# Editing an antibody Fv against a bacterial dihydroorotate dehydrogenase

Target, possibly a single domain of the enzyme: MSILLVGGDKLDNIKEKLTEKGFKNIEHVSGRKKSDKKIKIPEKTDLVLVFVDYVGHKLSQTIKEQSRKCDVRIAFSKRSWTCMEKTIQKCIEDIGNDKRSSI

Starting Fv: VH: QVQLVQSGAEVKKPGASVKVSCKASGYNFRVFDNHWVRQAPGQGLEWMGETRPFNGRTTYNEKFKGKATMTRDTSTSTAYMELSSLRSEDTAVYYCTISAFFSQEERYWGQGTLVTVSS VL: DIVMTQTPLSLSVTPGQPASISCRSSQSLLLNSKVNFLEWYLQKPGQSPKLLIYKASNRASGVPDRFSGSGSGTDFTLKISRVEAEDVGVYYCFQNVNYHMTFGQGTKLEIK

Predicted complex (target, then binder):
Amino acid sequence: MSILLVGGDKLDNIKEKLTEKGFKNIEHVSGRKKSDKKIKIPEKTDLVLVFVDYVGHKLSQTIKEQSRKCDVRIAFSKRSWTCMEKTIQKCIEDIGNDKRSSI
Amino acid sequence: QVQLVQSGAEVKKPGASVKVSCKASGYNFRVFDNHWVRQAPGQGLEWMGETRPFNGRTTYNEKFKGKATMTRDTSTSTAYMELSSLRSEDTAVYYCTISAFFSQEERYWGQGTLVTVSS
Amino acid sequence: DIVMTQTPLSLSVTPGQPASISCRSSQSLLLNSKVNFLEWYLQKPGQSPKLLIYKASNRASGVPDRFSGSGSGTDFTLKISRVEAEDVGVYYCFQNVNYHMTFGQGTKLEIK
């Protein structure tokens, strides 16, 4: 599975923890570079995770629009592993229970 | 608790198509990957492709592109694999297998579906 | 494609004795310097495959302690400390480090 992380400067051990959970493709954009504000969600992305404390309103709106156009699940979390894991788990459960996710 | 039940054995003639089903039961829909694996008689296991639960995208082993079509119906928790233009070399047992994303210590396999292609 | 090569392809073991199966990959299975995406399966006669080991060294649920996996990168080993009659079958290594997943050829384990 592939995840795009949006926000923050460094991933610290987040990349390793996501890899341990089975994410094999982990992309990160900090949102502080000029090119990051023109972000496009990578083609193979399964989930976009936005760090709420690190992303401004404009970038947040851009990512939301891109996620709808690409039909990619987006979620928002604090940048802590406990919050991230809970958020990711909830997204996966919601996909399983979402009647609109058929077809 | 978790169970995958595949459709029954099929006998087909060369040039026909077959659609194998795999119904999941006994869990709260946490399918993160769905793979198809074939085993020709007396042979080893061969990965055919996967279907992801989030967006339903399928990645095929290049060998099976154009031969296999993998689909799913999340409302019935059923995965499908269709084989087209069957040849005698397509005679095999076809397995479906799934793993929950956060439960990597467990993987569930269907019982297998024998597809026999003969004149 | 990542080629998975198992050694030996066939193995005959006296009950209670150890067994060892080697698996080599043509490319590293270690992702992000942290996780080896290498699995071991057992297919008992007339059954579907069952997961024994994931991430090279972790036992799957319900797998006895006599099974252990080791190795990293391109060289991996499955060990059975004391073979029992129920361990008969074909053992496969499997890589899922990328989207082109592959099995080894299989190792048939028999009891002497």

The site combined helical residues such as T19, E20, K21, I92 and I95 with strand residue M1 and loop residues G22 to K24 and K44 to D46. Binder residues are marked VH or VL, and unmarked residues are the target's. Numbering is sequential along each chain. All structures and binding changes were predicted by computation, not observed.

## VH F29Y + VH R30Y

VH F29 rested on G96, and VH R30 formed a salt bridge with E93. Our model estimated that two tyrosines diminished binding. No reliable pose emerged, though losing the charge pair may have contributed.

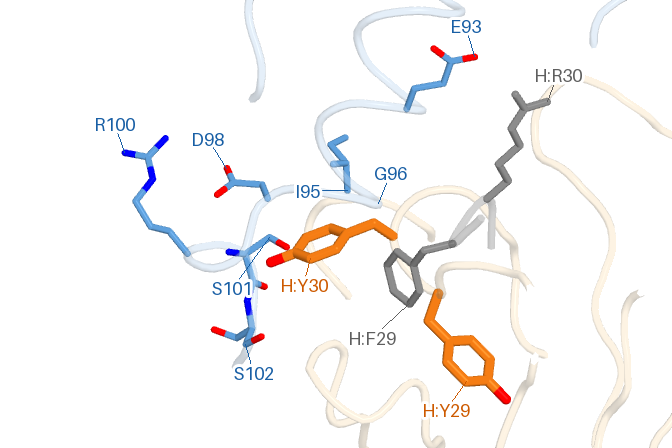
VH F29Y + VH R30Y overlaid on the earlier pose near E93 and G96, with old side chains gray, new ones orange and target residues blue. Only one of the repeated predictions is pictured each time, with dashes for its possible hydrogen bonds; the discussion ignores those that don't recur across predictions.

## VH F54S + VH F101Y

VH F54 contacted M1, D46, I92 and I95, while VH F101 touched M1, K21 to F23 and I92. The edited binder was predicted to engage less tightly than the running best. Its placement was uncertain, but both edits added polarity against a largely hydrophobic patch.

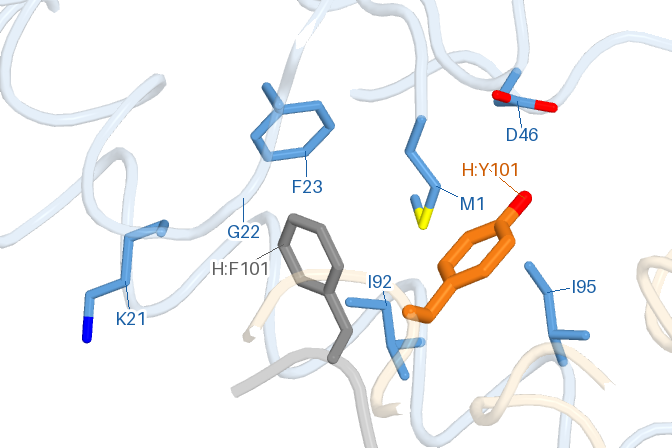
VH F101Y overlaid on the earlier pose near M1, F23 and I92.

## VH R30S + VL Y99T

VH R30 paired with E93, and VL Y99 grazed K44. Modelled engagement by this variant waned sharply. Without a dependable pose the cause stayed open, although the arginine had again been removed.

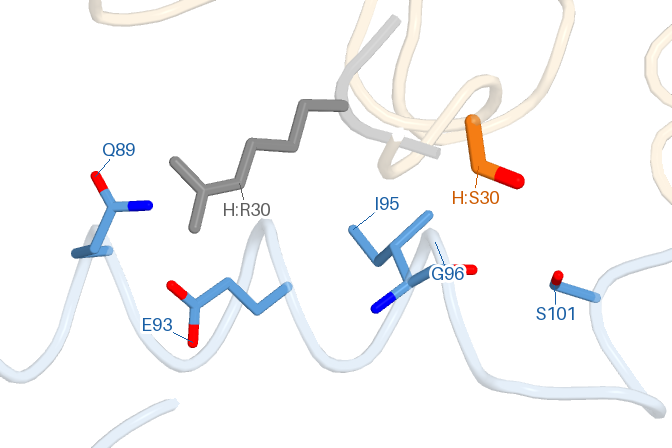
VH R30S overlaid on the earlier pose near E93 and G96.

## VH R52I + VL L31Y

VH R52 formed a salt bridge with D46, and VL L31 lay against T19 and K24. These edits would be expected to compromise binding severely. The complex could not be modelled with confidence, but isoleucine offers an aspartate no charge partner.

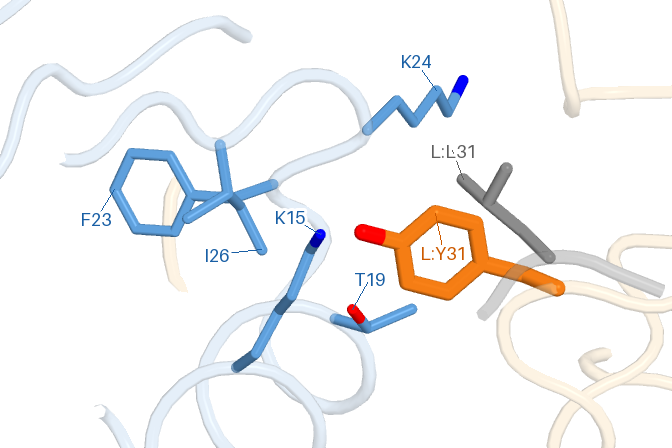
VL L31Y overlaid on the earlier pose near T19 and K24.

## VL Y99W

VL Y99 only brushed K44. Our model estimated that tryptophan left binding essentially unchanged, and it was not kept. The larger ring packed on K44, but VL K55 stopped packing on E20, perhaps offsetting any gain.

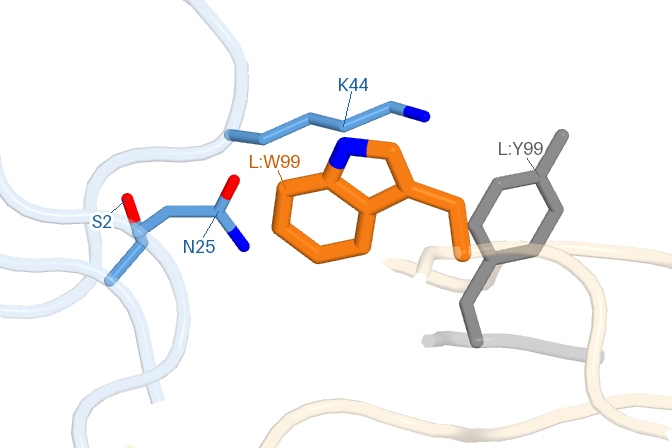
VL Y99W near K44 and N25.

## VH R57S + VL N96R

VH R57 hydrogen-bonded to the E43 backbone, and the backbone of VL N96 bonded to K24. The binder bearing both edits was predicted to engage less tightly. VH S57 made no lasting contact, and VH N55 lost its bond to D46. VL R96 kept the backbone bond but brought positive charge near K24, a likely source of repulsion.

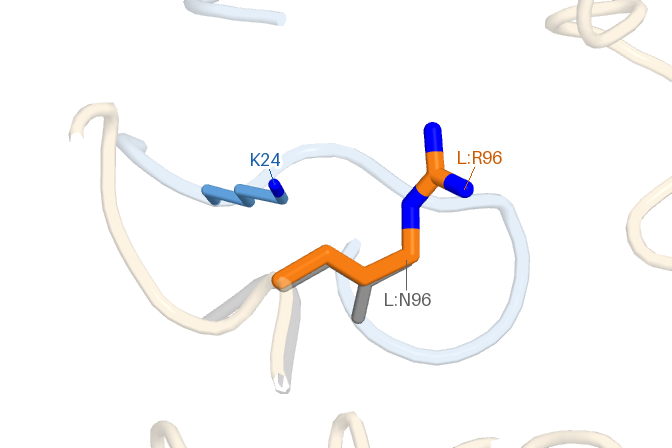
VL N96R beside K24.

## VL K34A

VL K34 lay against E16 and E20, forming a salt bridge with the latter. Predicted engagement by the alanine variant intensified, and it became the running best. VL A34 packed on E16 and T19, while VL K55 took over the bridge to E20. The lysine was probably dispensable because another could supply its charge, and a methyl group suited this helix face.

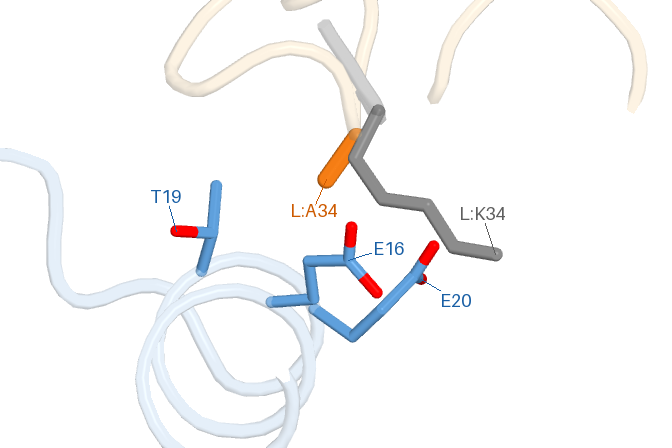
VL K34A near E16, T19 and E20.

## VH F101L + VH Q104F

VH F101 covered M1 and K21 to F23, and VH Q104 hydrogen-bonded to the E20 and K21 backbones. These edits were expected to improve binding, and both joined VL K34A in the running best. VH L101 touched only M1, while VH F104 spread over E20, K21 and G22. A flat ring may suit this helix end, where glycine leaves the backbone exposed, but the two edits' contributions could not be separated.

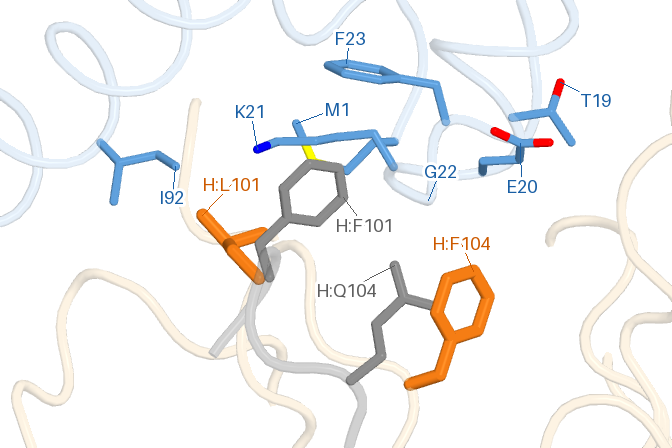
VH F101L + VH Q104F near M1 and E20 to F23.

## VH D33I + VL V97I

VH D33 had no persistent target contact, and VL V97 skimmed K24. Our model estimated that the pair made little difference to binding, so neither was retained. The isoleucines reached the target no better, suggesting that their bulk fell outside the useful interface.

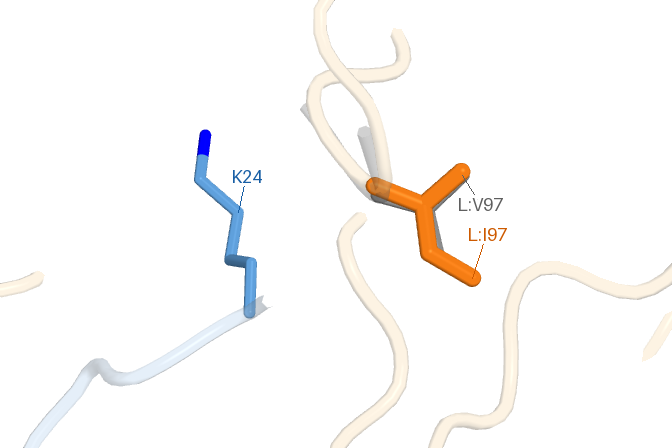
VL V97I near K24.

## VH T59W

VH T59 made a glancing contact with K44. The tryptophan variant was predicted to engage about as tightly as the running best, which stood. Despite its size, the ring likewise only grazed K44, probably burying little extra surface.

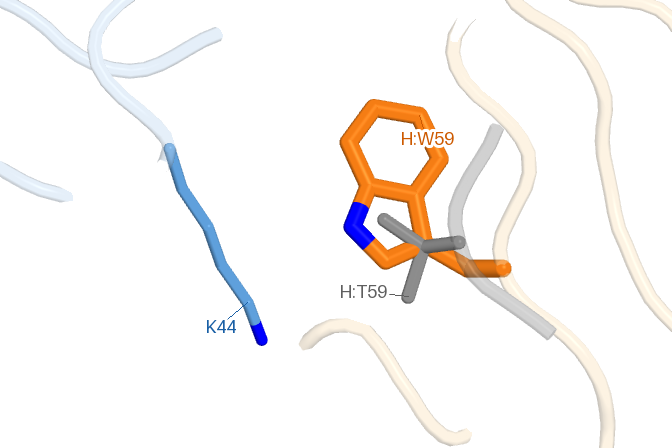
VH T59W near K44.

## VH F54R + VL S33Y

VH F54 now nestled among M1, D46, L47, R73, C91 and I95, whereas VL S33 had no steady partner. Computed engagement by the variant waned. VH R54 formed a salt bridge with D46 and bonded to the D71 backbone, while VL Y33 scarcely reached E16. The new polar contacts apparently could not replace the ring's packing.

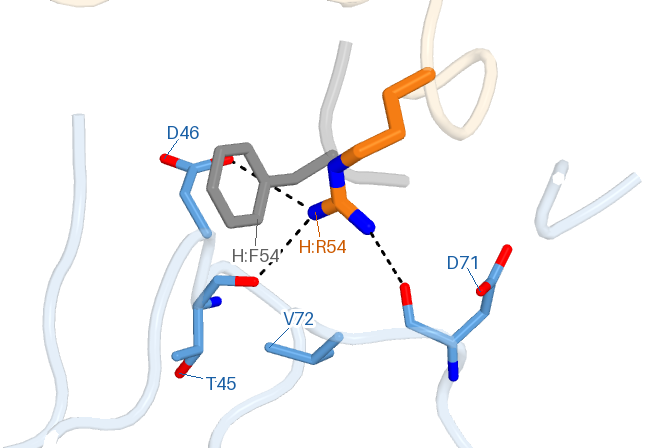
VH F54R near D46 and D71, with the old binder overlaid on the new pose.

## VL N32V + VL N98H

VL N32 packed on and hydrogen-bonded to T19, and the VL N98 backbone bonded to K24. Replacing both would be expected to compromise binding badly. The pose shifted, with VL V32 resting on K15 and VL H98 losing steady contact. Valine's side chain cannot hydrogen-bond, and the two lost bonds had plausibly held VL in register.

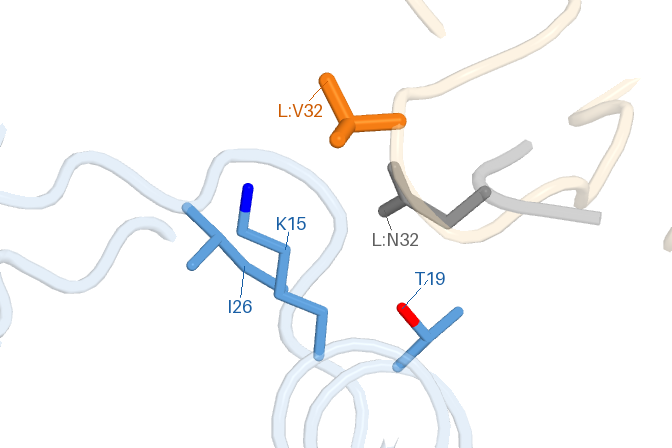
VL N32V near K15, T19 and I26.

## VH V31M + VH F54D

VH V31 touched I92 and I95, and VH F54 occupied the patch around M1 and I95. Our model estimated that these edits diminished binding. VH M31 extended to G96, but VH D54 kept only a faint contact with I95. A small acid probably suited neither the hydrophobic surface nor nearby D46.

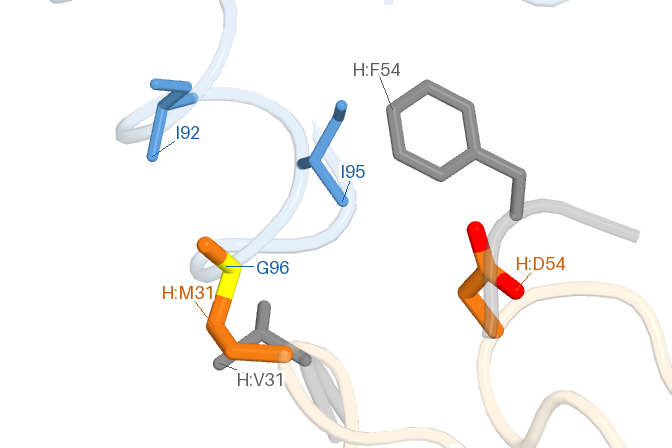
VH V31M + VH F54D near I92, I95 and G96, with the old binder overlaid on the new pose.

## VH F102L + VL L31F

VH F102 contacted M1, K21, F23, I88 and I92, and VL L31 touched T19 and K24. The resulting binder was predicted to engage less tightly. VH L102 exchanged I88 for G22, VL F31 additionally reached N25, and VH F54 lost L47 and C91. Poorer hydrophobic filling was possible, but the contacts did not clearly explain the decline.

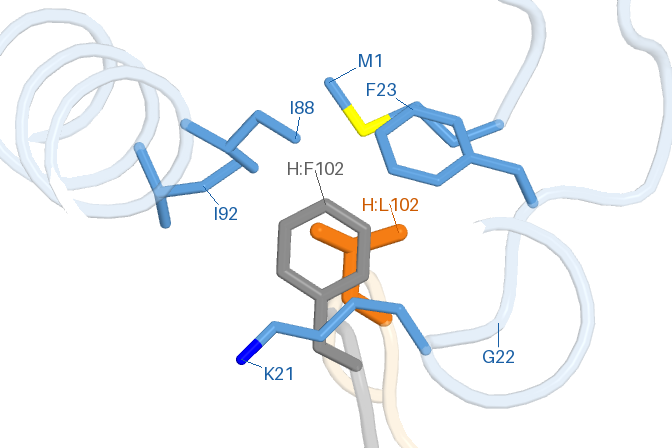
VH F102L near M1, F23, I88 and I92.

## VH R57P + VH F104P

VH R57 bonded to the E43 and C70 backbones, and VH F104 covered E20 to G22. Modelled engagement by the double-proline variant fell steeply. VH P57 had no stable contact, and VH P104 merely brushed K21. Proline offers neither arginine's hydrogen-bond donors nor an aromatic face, and may also have strained both loops.

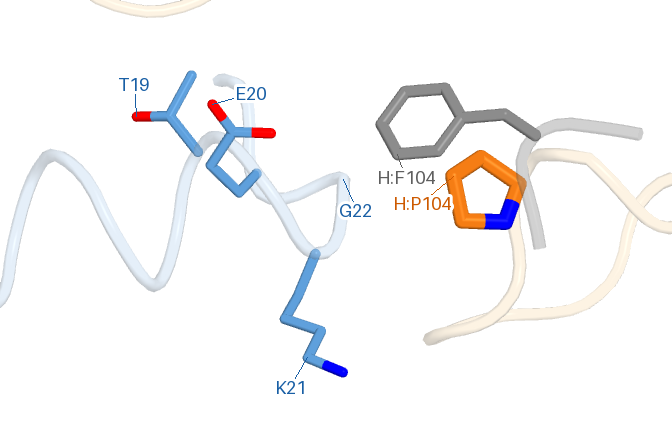
VH F104P near E20, K21 and G22.

## VH R52N + VH F54L

VH R52 paired with D46, beside the patch filled by VH F54. These edits would be expected to weaken binding greatly. The pose moved: VH N52 made only a neutral hydrogen bond to D46, and VH L54 kept M1, D46 and I95 but lost L47, R73 and C91. Partial preservation of polarity and hydrophobicity seemed insufficient.

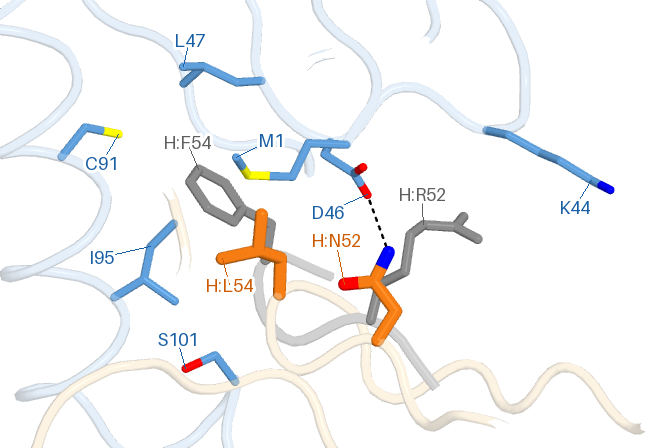
VH R52N + VH F54L near M1, D46 and I95.

## VH V31L + VH F104Y

VH V31 lay on I92 and I95, and VH F104 on E20 to G22. Our model estimated that these edits boosted binding, and both were kept. VH L31 also reached G96, while VH Y104 packed on E20 and G22 and hydrogen-bonded to the T19 and G22 backbones. VH R57 gained a salt bridge with D46. The hydroxyl plausibly added polar anchoring to the ring's packing, although neither edit was tested alone.

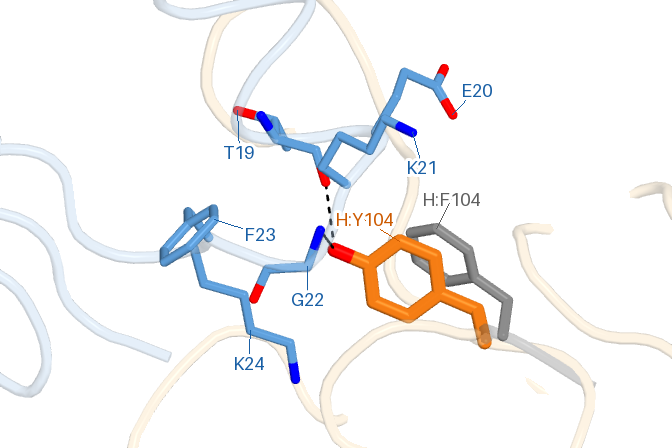
VH F104Y near T19, E20 and G22.

## The resulting Fv

The best design carried VH V31L + VH F101L + VH Q104Y + VL K34A. Its interface was confidently modelled, and its predicted binding far exceeded that of the starting Fv.

Final sequence: VH: QVQLVQSGAEVKKPGASVKVSCKASGYNFRLFDNHWVRQAPGQGLEWMGETRPFNGRTTYNEKFKGKATMTRDTSTSTAYMELSSLRSEDTAVYYCTISALFSYEERYWGQGTLVTVSS VL: DIVMTQTPLSLSVTPGQPASISCRSSQSLLLNSAVNFLEWYLQKPGQSPKLLIYKASNRASGVPDRFSGSGSGTDFTLKISRVEAEDVGVYYCFQNVNYHMTFGQGTKLEIK

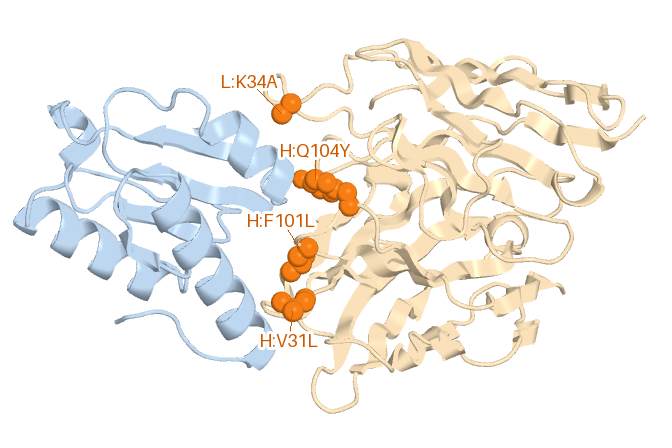
The final complex, with the target pale blue, the binder pale orange and side chains differing from the start as orange spheres.

## What the predictions favored at this site

The predictions favored hydrophobic cover over M1, F23, I92 and I95, supplied by phenylalanines at VH 54 and 102 and leucines at VH 31 and 101. The helix end from T19 to G22 suited an aromatic ring at VH 104, with tyrosine also bonding to the backbone.

Acidic residues were met by positive charge: D46 by VH R52 and VH R57, E20 by VL K55, and D98 by VH R30, which had begun on E93. Along the E16 to T19 helix face, the model favored a small side chain at VL 34, and the best design retained VL N32 as a hydrogen-bond partner for T19.

Designs were predicted to bind worse when they replaced VH F54, VL N32 or any of those three arginines, put an aromatic ring at VL 31, placed positive charge beside K24, or introduced prolines at contact positions. All these edits came in pairs, so individual blame remained an inference. Extra bulk at VH 59, VL 97 or VL 99 brought no predicted gain.